Substitutions in a minibinder against a DUF669 domain-containing protein

The target is a DUF669 domain-containing protein from Eubacteriales.

Target sequence: MSDFENKEIGWDEEINNEGQDFEPLPAGAYEFTVASMERARFQGSEKMAACNMANLELLVTDKDGNERKVFDSLYLNTKAEWRLSQFFLSIGQKKKGEPLRPNWNEVPGSAGKVELIVNSYTDKNGNPKRNNKVSKYLPYEPKKFTAGNF

Starting binder sequence: DLLLLILLMIELAMEFVEEERQKRQQQQGQNQDQDFEDDEFLFYLSQFQDMRDYFKDNYEEIREQATEEQLQEYMQQFLDLLFDFLEFISQ

All structures and binding outcomes described here are predictions, with no experimental measurements behind them.

Round 1 applies Q70E+Y74F to helix 3 of the starting binder, the initial template. Q70 rests against target A147 and G148, while Y74 contacts target G148, N149 and F150 and hydrogen-bonds to the backbone of T146 and G148. The pair is predicted to be tolerated, but is not adopted. F74 keeps only target F150, whereas E70 reaches F150 and bonds to the G148 backbone, perhaps compensating for the missing hydroxyl.

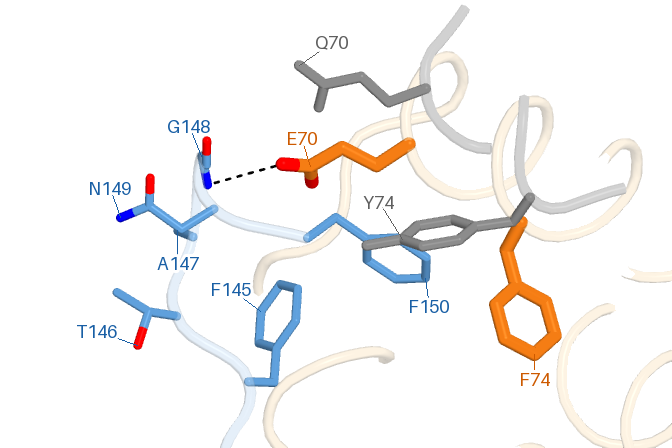
Y74F and Q70E beside target F145 to F150, with old side chains gray, new ones orange and target residues blue. The close-ups each come from a single predicted structure, whose polar contacts are dashed; the discussion ignores those that don't recur across predictions.

Round 2 introduces E18F+R21F+Q22F+Q77S. In helix 1, E18 and Q22 graze target V118 and R21 hydrogen-bonds to target N119; in helix 3, Q77 bonds to the target backbone at G148 and F150. Predicted affinity is essentially unchanged, and the template stays. The phenylalanines meet target I117, K133 and S120, respectively, but S77 disengages and binder D38 loses its salt bridge to target K133. Added packing may simply balance lost polar contacts.

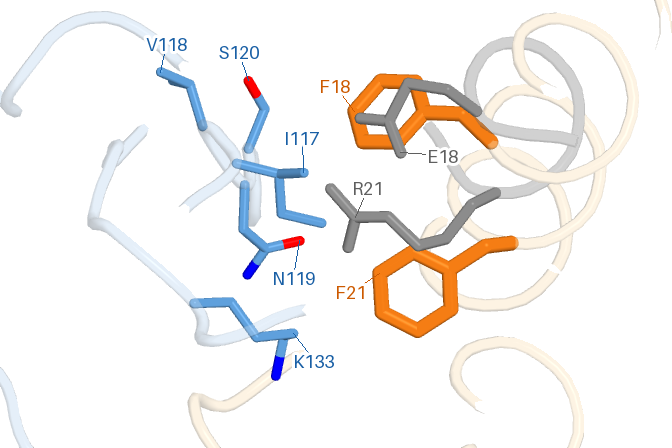
R21F and E18F near target I117 to S120 and K133.

Round 3 tests F43Y+Y54V in helix 2. F43 lies against target W82, and Y54 contacts target F145, F150 and the T146 backbone. The combination is computed to be neutral and is set aside. Y43 still meets target W82, while V54 retains only target F150, suggesting that a ring at position 54 is dispensable.

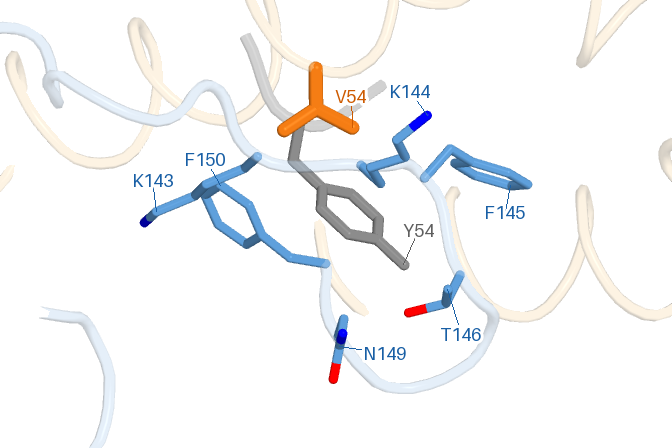
Y54V among target K143 to T146, N149 and F150.

Round 4 combines L42E+D53S+N58D+E61Q. L42 touches target K133 and S135, D53 pairs with target K136, N58 bonds to the target backbone at K143 and F145, and E61 leans on target F145. The set is predicted to be damaging and is dropped. No reliable complex emerges. Charging a nonpolar contact, removing a salt bridge or losing the asparagine's hydrogen-bond donor could each contribute.

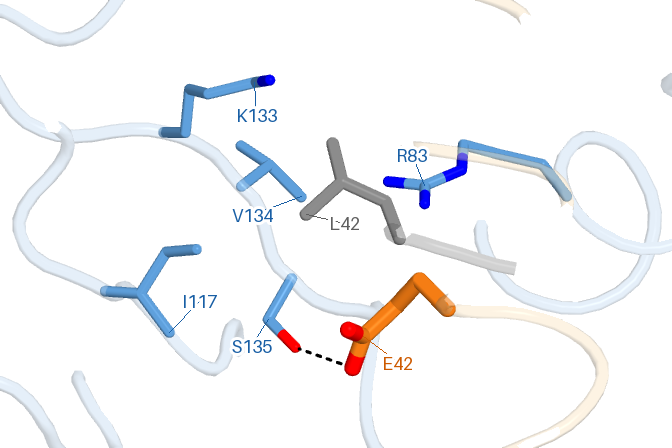
L42E with target R83, I117 and K133 to S135.

Round 5 makes Q26E at a helix 1 position with no persistent target contact. Predicted affinity stays level, so the template is retained. E26 is likewise unengaged, which probably explains why its charge matters little.

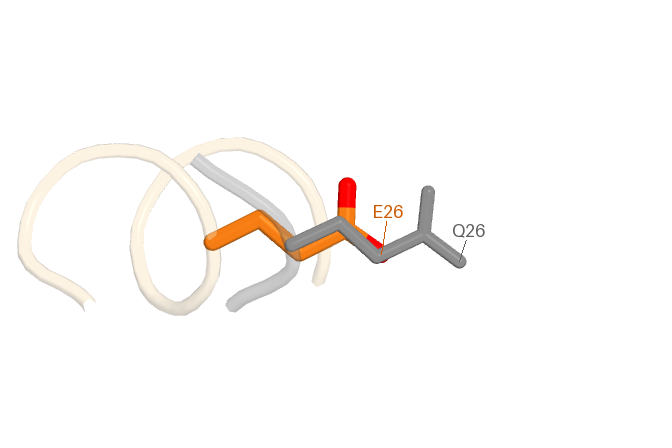
Q26E, with no target residue near enough to draw.

In round 6, R21S+Q25T replaces the arginine bonded to target N119 and a glutamine that skims target N119 and S120. The pair is predicted to be tolerated, without displacing the template. Neither new residue holds the target, but binder Q32 gains target F42 and Y75, and binder D33 bonds to target S45, possibly offsetting the losses.

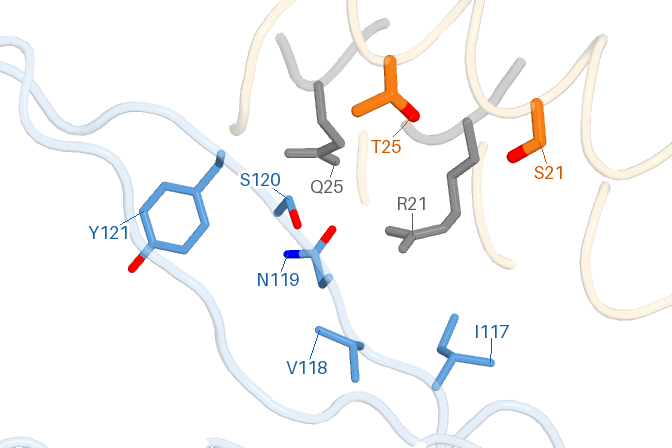
R21S and Q25T alongside target I117 to Y121.

Round 7 examines Q22Y+Y54E. Q22 only brushes target V118, whereas Y54 sits against target F145 and F150. Predicted affinity is lower, and the variant is discarded. Its placement on the target is uncertain. Since valine was accommodated at position 54, a carboxylate beside the target's aromatic rings is a plausible cause, although Q22Y cannot be excluded.

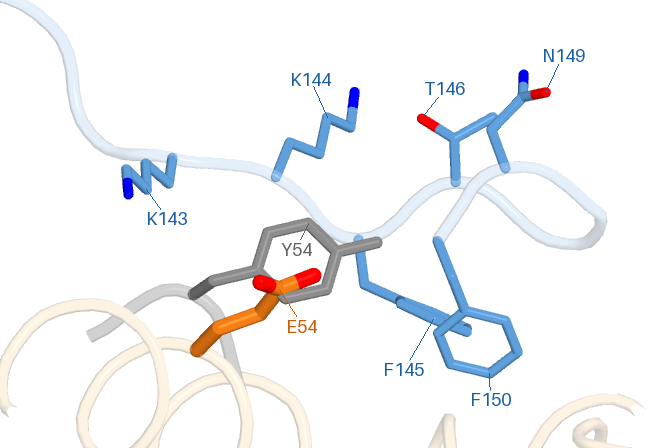
Y54E near target K143 to T146, N149 and F150.

Round 8 shortens the binder glutamine bordering target V118, through Q22N. The substitution is computed to be neutral and is not kept. N22 makes no lasting contact, so the original glancing one seems to contribute little.

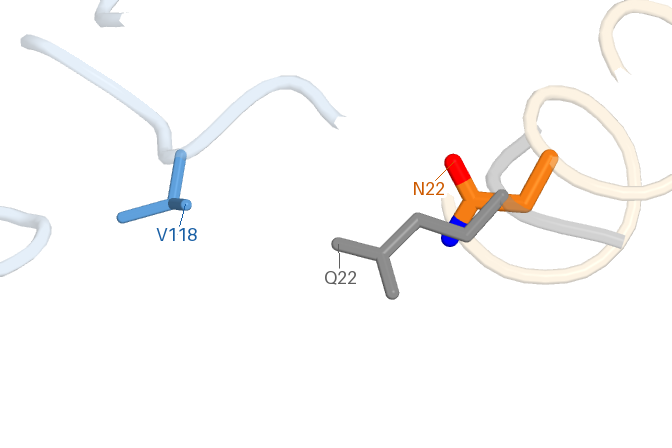
Q22N next to target V118.

Round 9 applies F36M+D38S+L42V+E73R. F36 lies along target K47 and K79, D38 pairs with target K133, L42 touches target K133 and S135, and E73 meets target G148. The set is computed to be unfavorable and is rejected. No dependable binding geometry is obtained. Loss of the salt bridge or reduced bulk at position 42 may be responsible, but the effects are not separated.

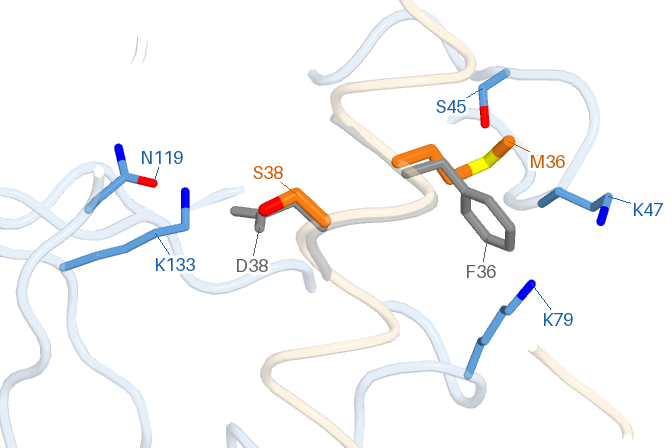
F36M and D38S, overlaid on the template's pose, with target S45, K47, K79, N119 and K133.

Round 10 takes F36M alone, removing the ring beside target K47 and K79. It is predicted to be tolerated, and the template stands. The flexible methionine keeps target K47 and reaches target F42, M48 and Y75. The previous decline therefore probably involves the other substitutions, alone or in combination with this one.

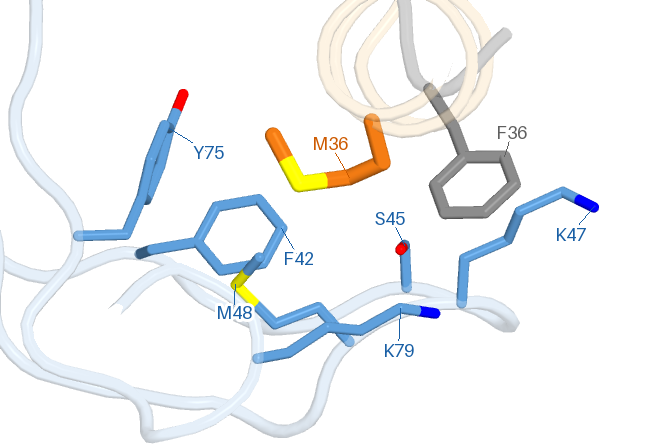
F36M amid target F42, S45, K47, M48, Y75 and K79.

Round 11 introduces R21L+F43Y+Q49S+Y74D. R21 bonds to target N119, F43 contacts target W82, Q49 engages target E115, S135 and K136, and Y74 holds the target's C-terminal tail. Predicted affinity is lower, and the set is abandoned. The complex cannot be modelled with confidence. Y74D is a reasonable but unproven suspect, since it puts a short, charged group where either tyrosine or phenylalanine meets target F150.

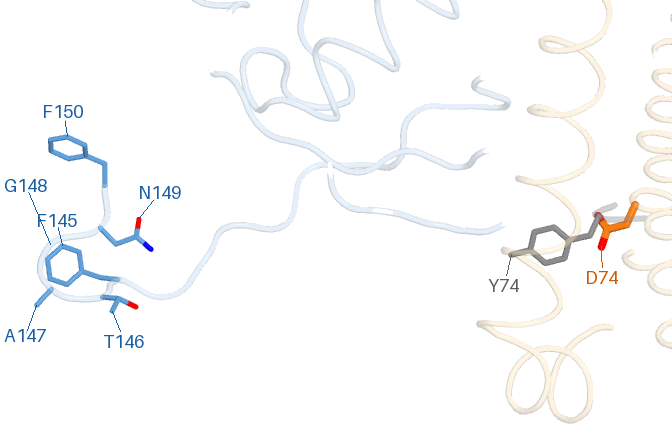
Y74D facing target F145 to F150.

Round 12 trims Q25, at the fringe of target N119 and S120, with Q25A. Computed binding is about the same, leaving the template in place. A25 has no steady partner and binder L42 loses target K133, apparently at little cost.

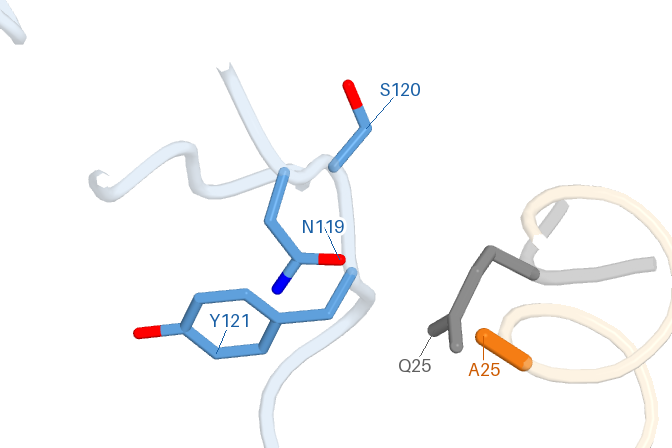
Q25A near target N119, S120 and Y121.

Round 13 tests E18Y+R52V+Y54W+D57I. E18 and D57 lightly touch target I117 and P142, respectively, R52 forms a salt bridge with target E115, and Y54 contacts target F145 and F150. The set is predicted to be tolerated but is not carried forward. Of the new residues only W54 engages, covering target K143, F145, N149 and F150. Its broad ring may make up for the salt bridge, or that bridge may matter little.

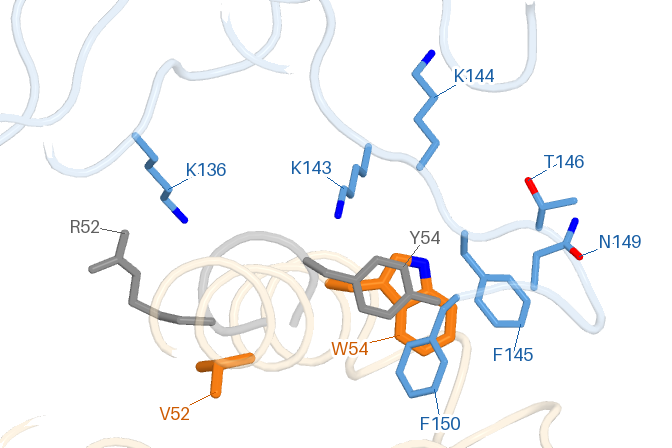
Y54W and R52V with target K136, K143 to T146, N149 and F150.

Round 14 combines Q26E+Q30E+D39L+I62V. Q26, the loop residue Q30 and D39 in helix 2 lack stable target contacts, while I62 touches target F145. Predicted affinity is much higher, and this variant becomes the template. L39 now nestles against target A80, W82 and R83. E26 remains free, E30 grazes target Y121, and V62 keeps target F145. D39L is the likeliest contributor, exchanging an unpaired charge for nonpolar packing, although it is not tested alone.

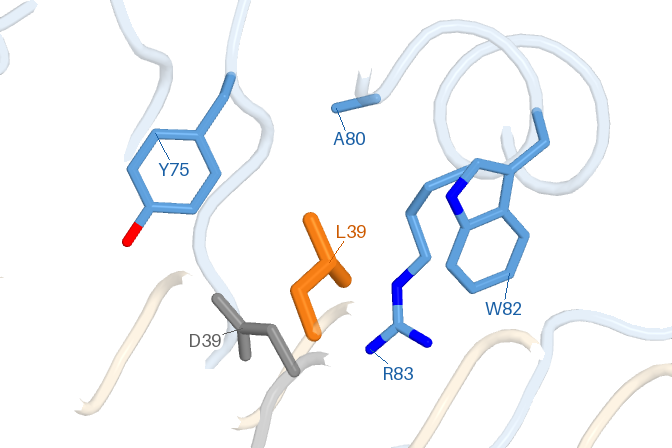
D39L beside target Y75, A80, W82 and R83.

Round 15 adds D35V+Q49S to the new template. D35 has no regular target partner, and Q49 contacts target E115 and K136 while bonding to target S135. The pair is computed to be favorable and is incorporated. V35 settles against target F42 and Y75, and S49 hydrogen-bonds to target E115 and K136. Nearby, binder L39 shifts from target A80 and W82 to M48, and binder L42 takes up target W82. Either the covered aromatic patch or the new hydrogen bonds could underlie the gain.

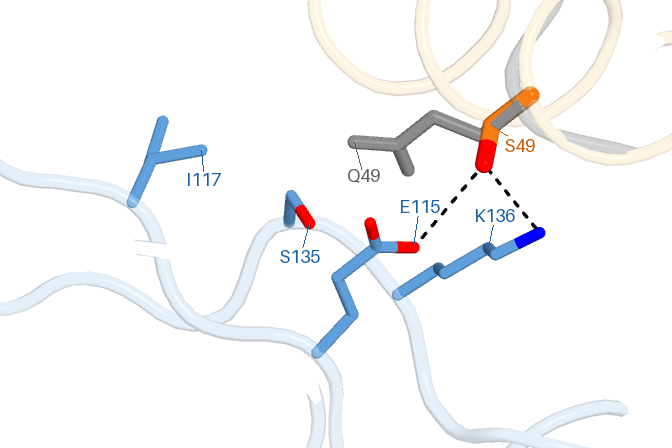
Q49S with target E115, I117, S135 and K136.

Round 16 makes E18V, where the glutamate has marginal contact with target I117 and V118. The substitution is predicted to be advantageous and joins the template. V18 itself only skims target I117, so its direct contacts do not explain the result. Elsewhere, binder D33, L39 and L45 pick up target E46, A80 and S135, respectively. Removing a charge near nonpolar residues may let the binder seat more closely.

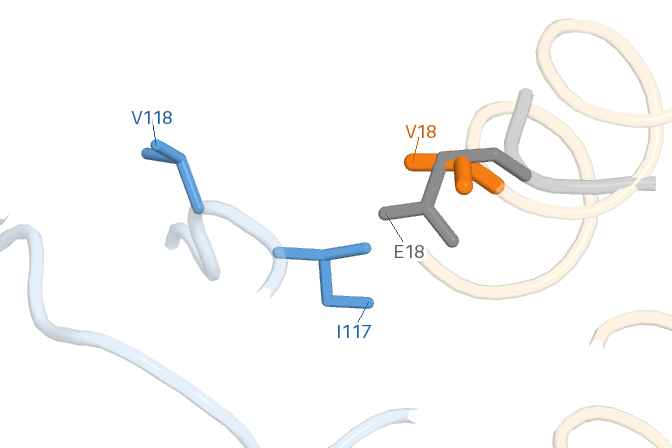
E18V opposite target I117 and V118.

Round 17 examines R21Q+F43I. R21 bonds to target N119, close to the similarly charged target K133, and F43 rests on target W82. The pair is computed to be unfavorable, so the template is kept. Q21 merely brushes target K133, I43 still touches target W82, and binder Q22 loses its hold on target S120. Because variants with phenylalanine or serine at position 21 were tolerated on the starting template, losing the ring at 43 may be the greater cost.

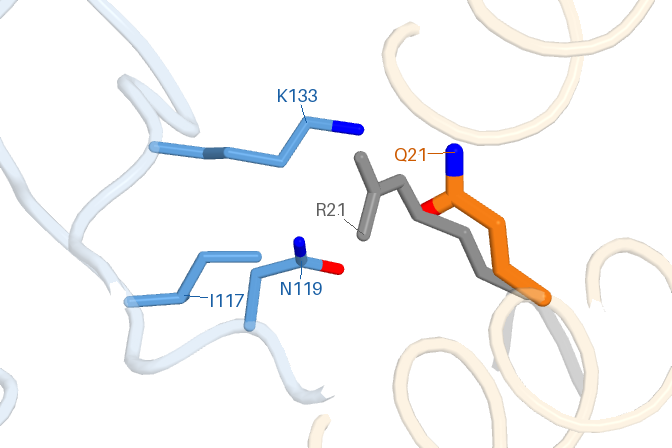
R21Q near target I117, N119 and K133.

Round 18 applies Q70M to the glutamine against target A147 and G148. Predicted affinity is comparable, and the substitution is not retained. M70 keeps both partners, although binder Y74 loses its bond to target G148. As with glutamate earlier, the position appears permissive.

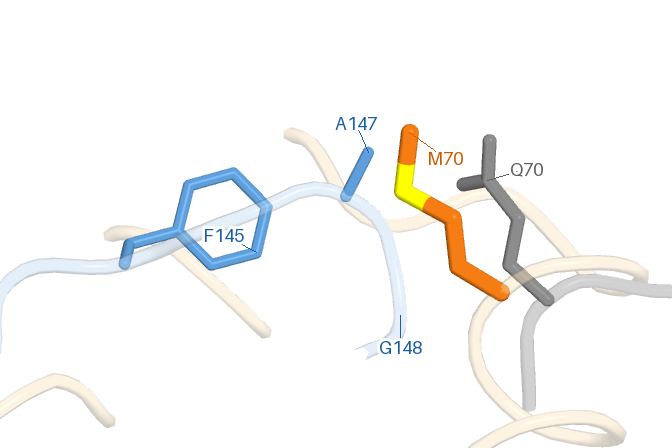
Q70M alongside target F145, A147 and G148.

The best design overall is the template from round 16, carrying E18V+Q26E+Q30E+D35V+D39L+Q49S+I62V. Its complex is confidently modelled, and its predicted affinity is much higher than that of the starting binder.

Final binder sequence: DLLLLILLMIELAMEFVVEERQKRQEQQGENQDQVFEDLEFLFYLSQFSDMRDYFKDNYEEVREQATEEQLQEYMQQFLDLLFDFLEFISQ

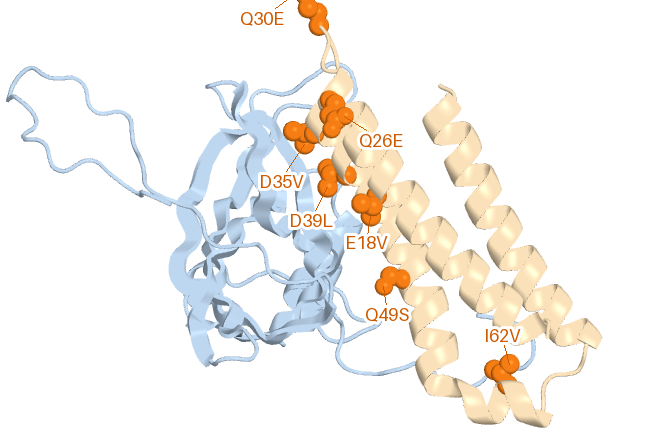
The whole final complex, with the target pale blue, the binder pale orange and side chains that differ from the start as orange spheres.

The predictions favor a binder whose helix 2 presents an extended nonpolar face to this target. Valine at 35 covers target F42, M48 and Y75, leucine at 39 meets target M48 and A80, L42 and F43 share target W82, and L45 contacts target I117. Two of the gains replace unengaged aspartates on this face, although both come with other substitutions. Valine at 18, near target I117, is the only gain isolated to one change. Where the target is charged, the favored design stays polar: binder D38 pairs with target K133, a small serine at 49 bonds to target E115 and K136, and binder D50 and D53 pair with target K136.

The target's C-terminal tail is held in the models by a mixture of packing and backbone hydrogen bonds. Binder M51, Y54, F55, V62 and Y74 gather around target F145 and F150, while binder Y54, N58, Y74 and Q77 bond to the tail's main chain. Position 54 appears to accept hydrophobic side chains from valine to tryptophan, and 74 either tyrosine or phenylalanine. Positions 25, 26 and 70 seem comparatively indifferent.

The predictions argue against variants that place acidic residues at binder positions 42, 54, 58 or 74, shrink L42 while removing D38, or give up the aromatic ring at 43 together with R21. Each of these cautions rests on combined substitutions, so the responsibility of any single residue remains an inference.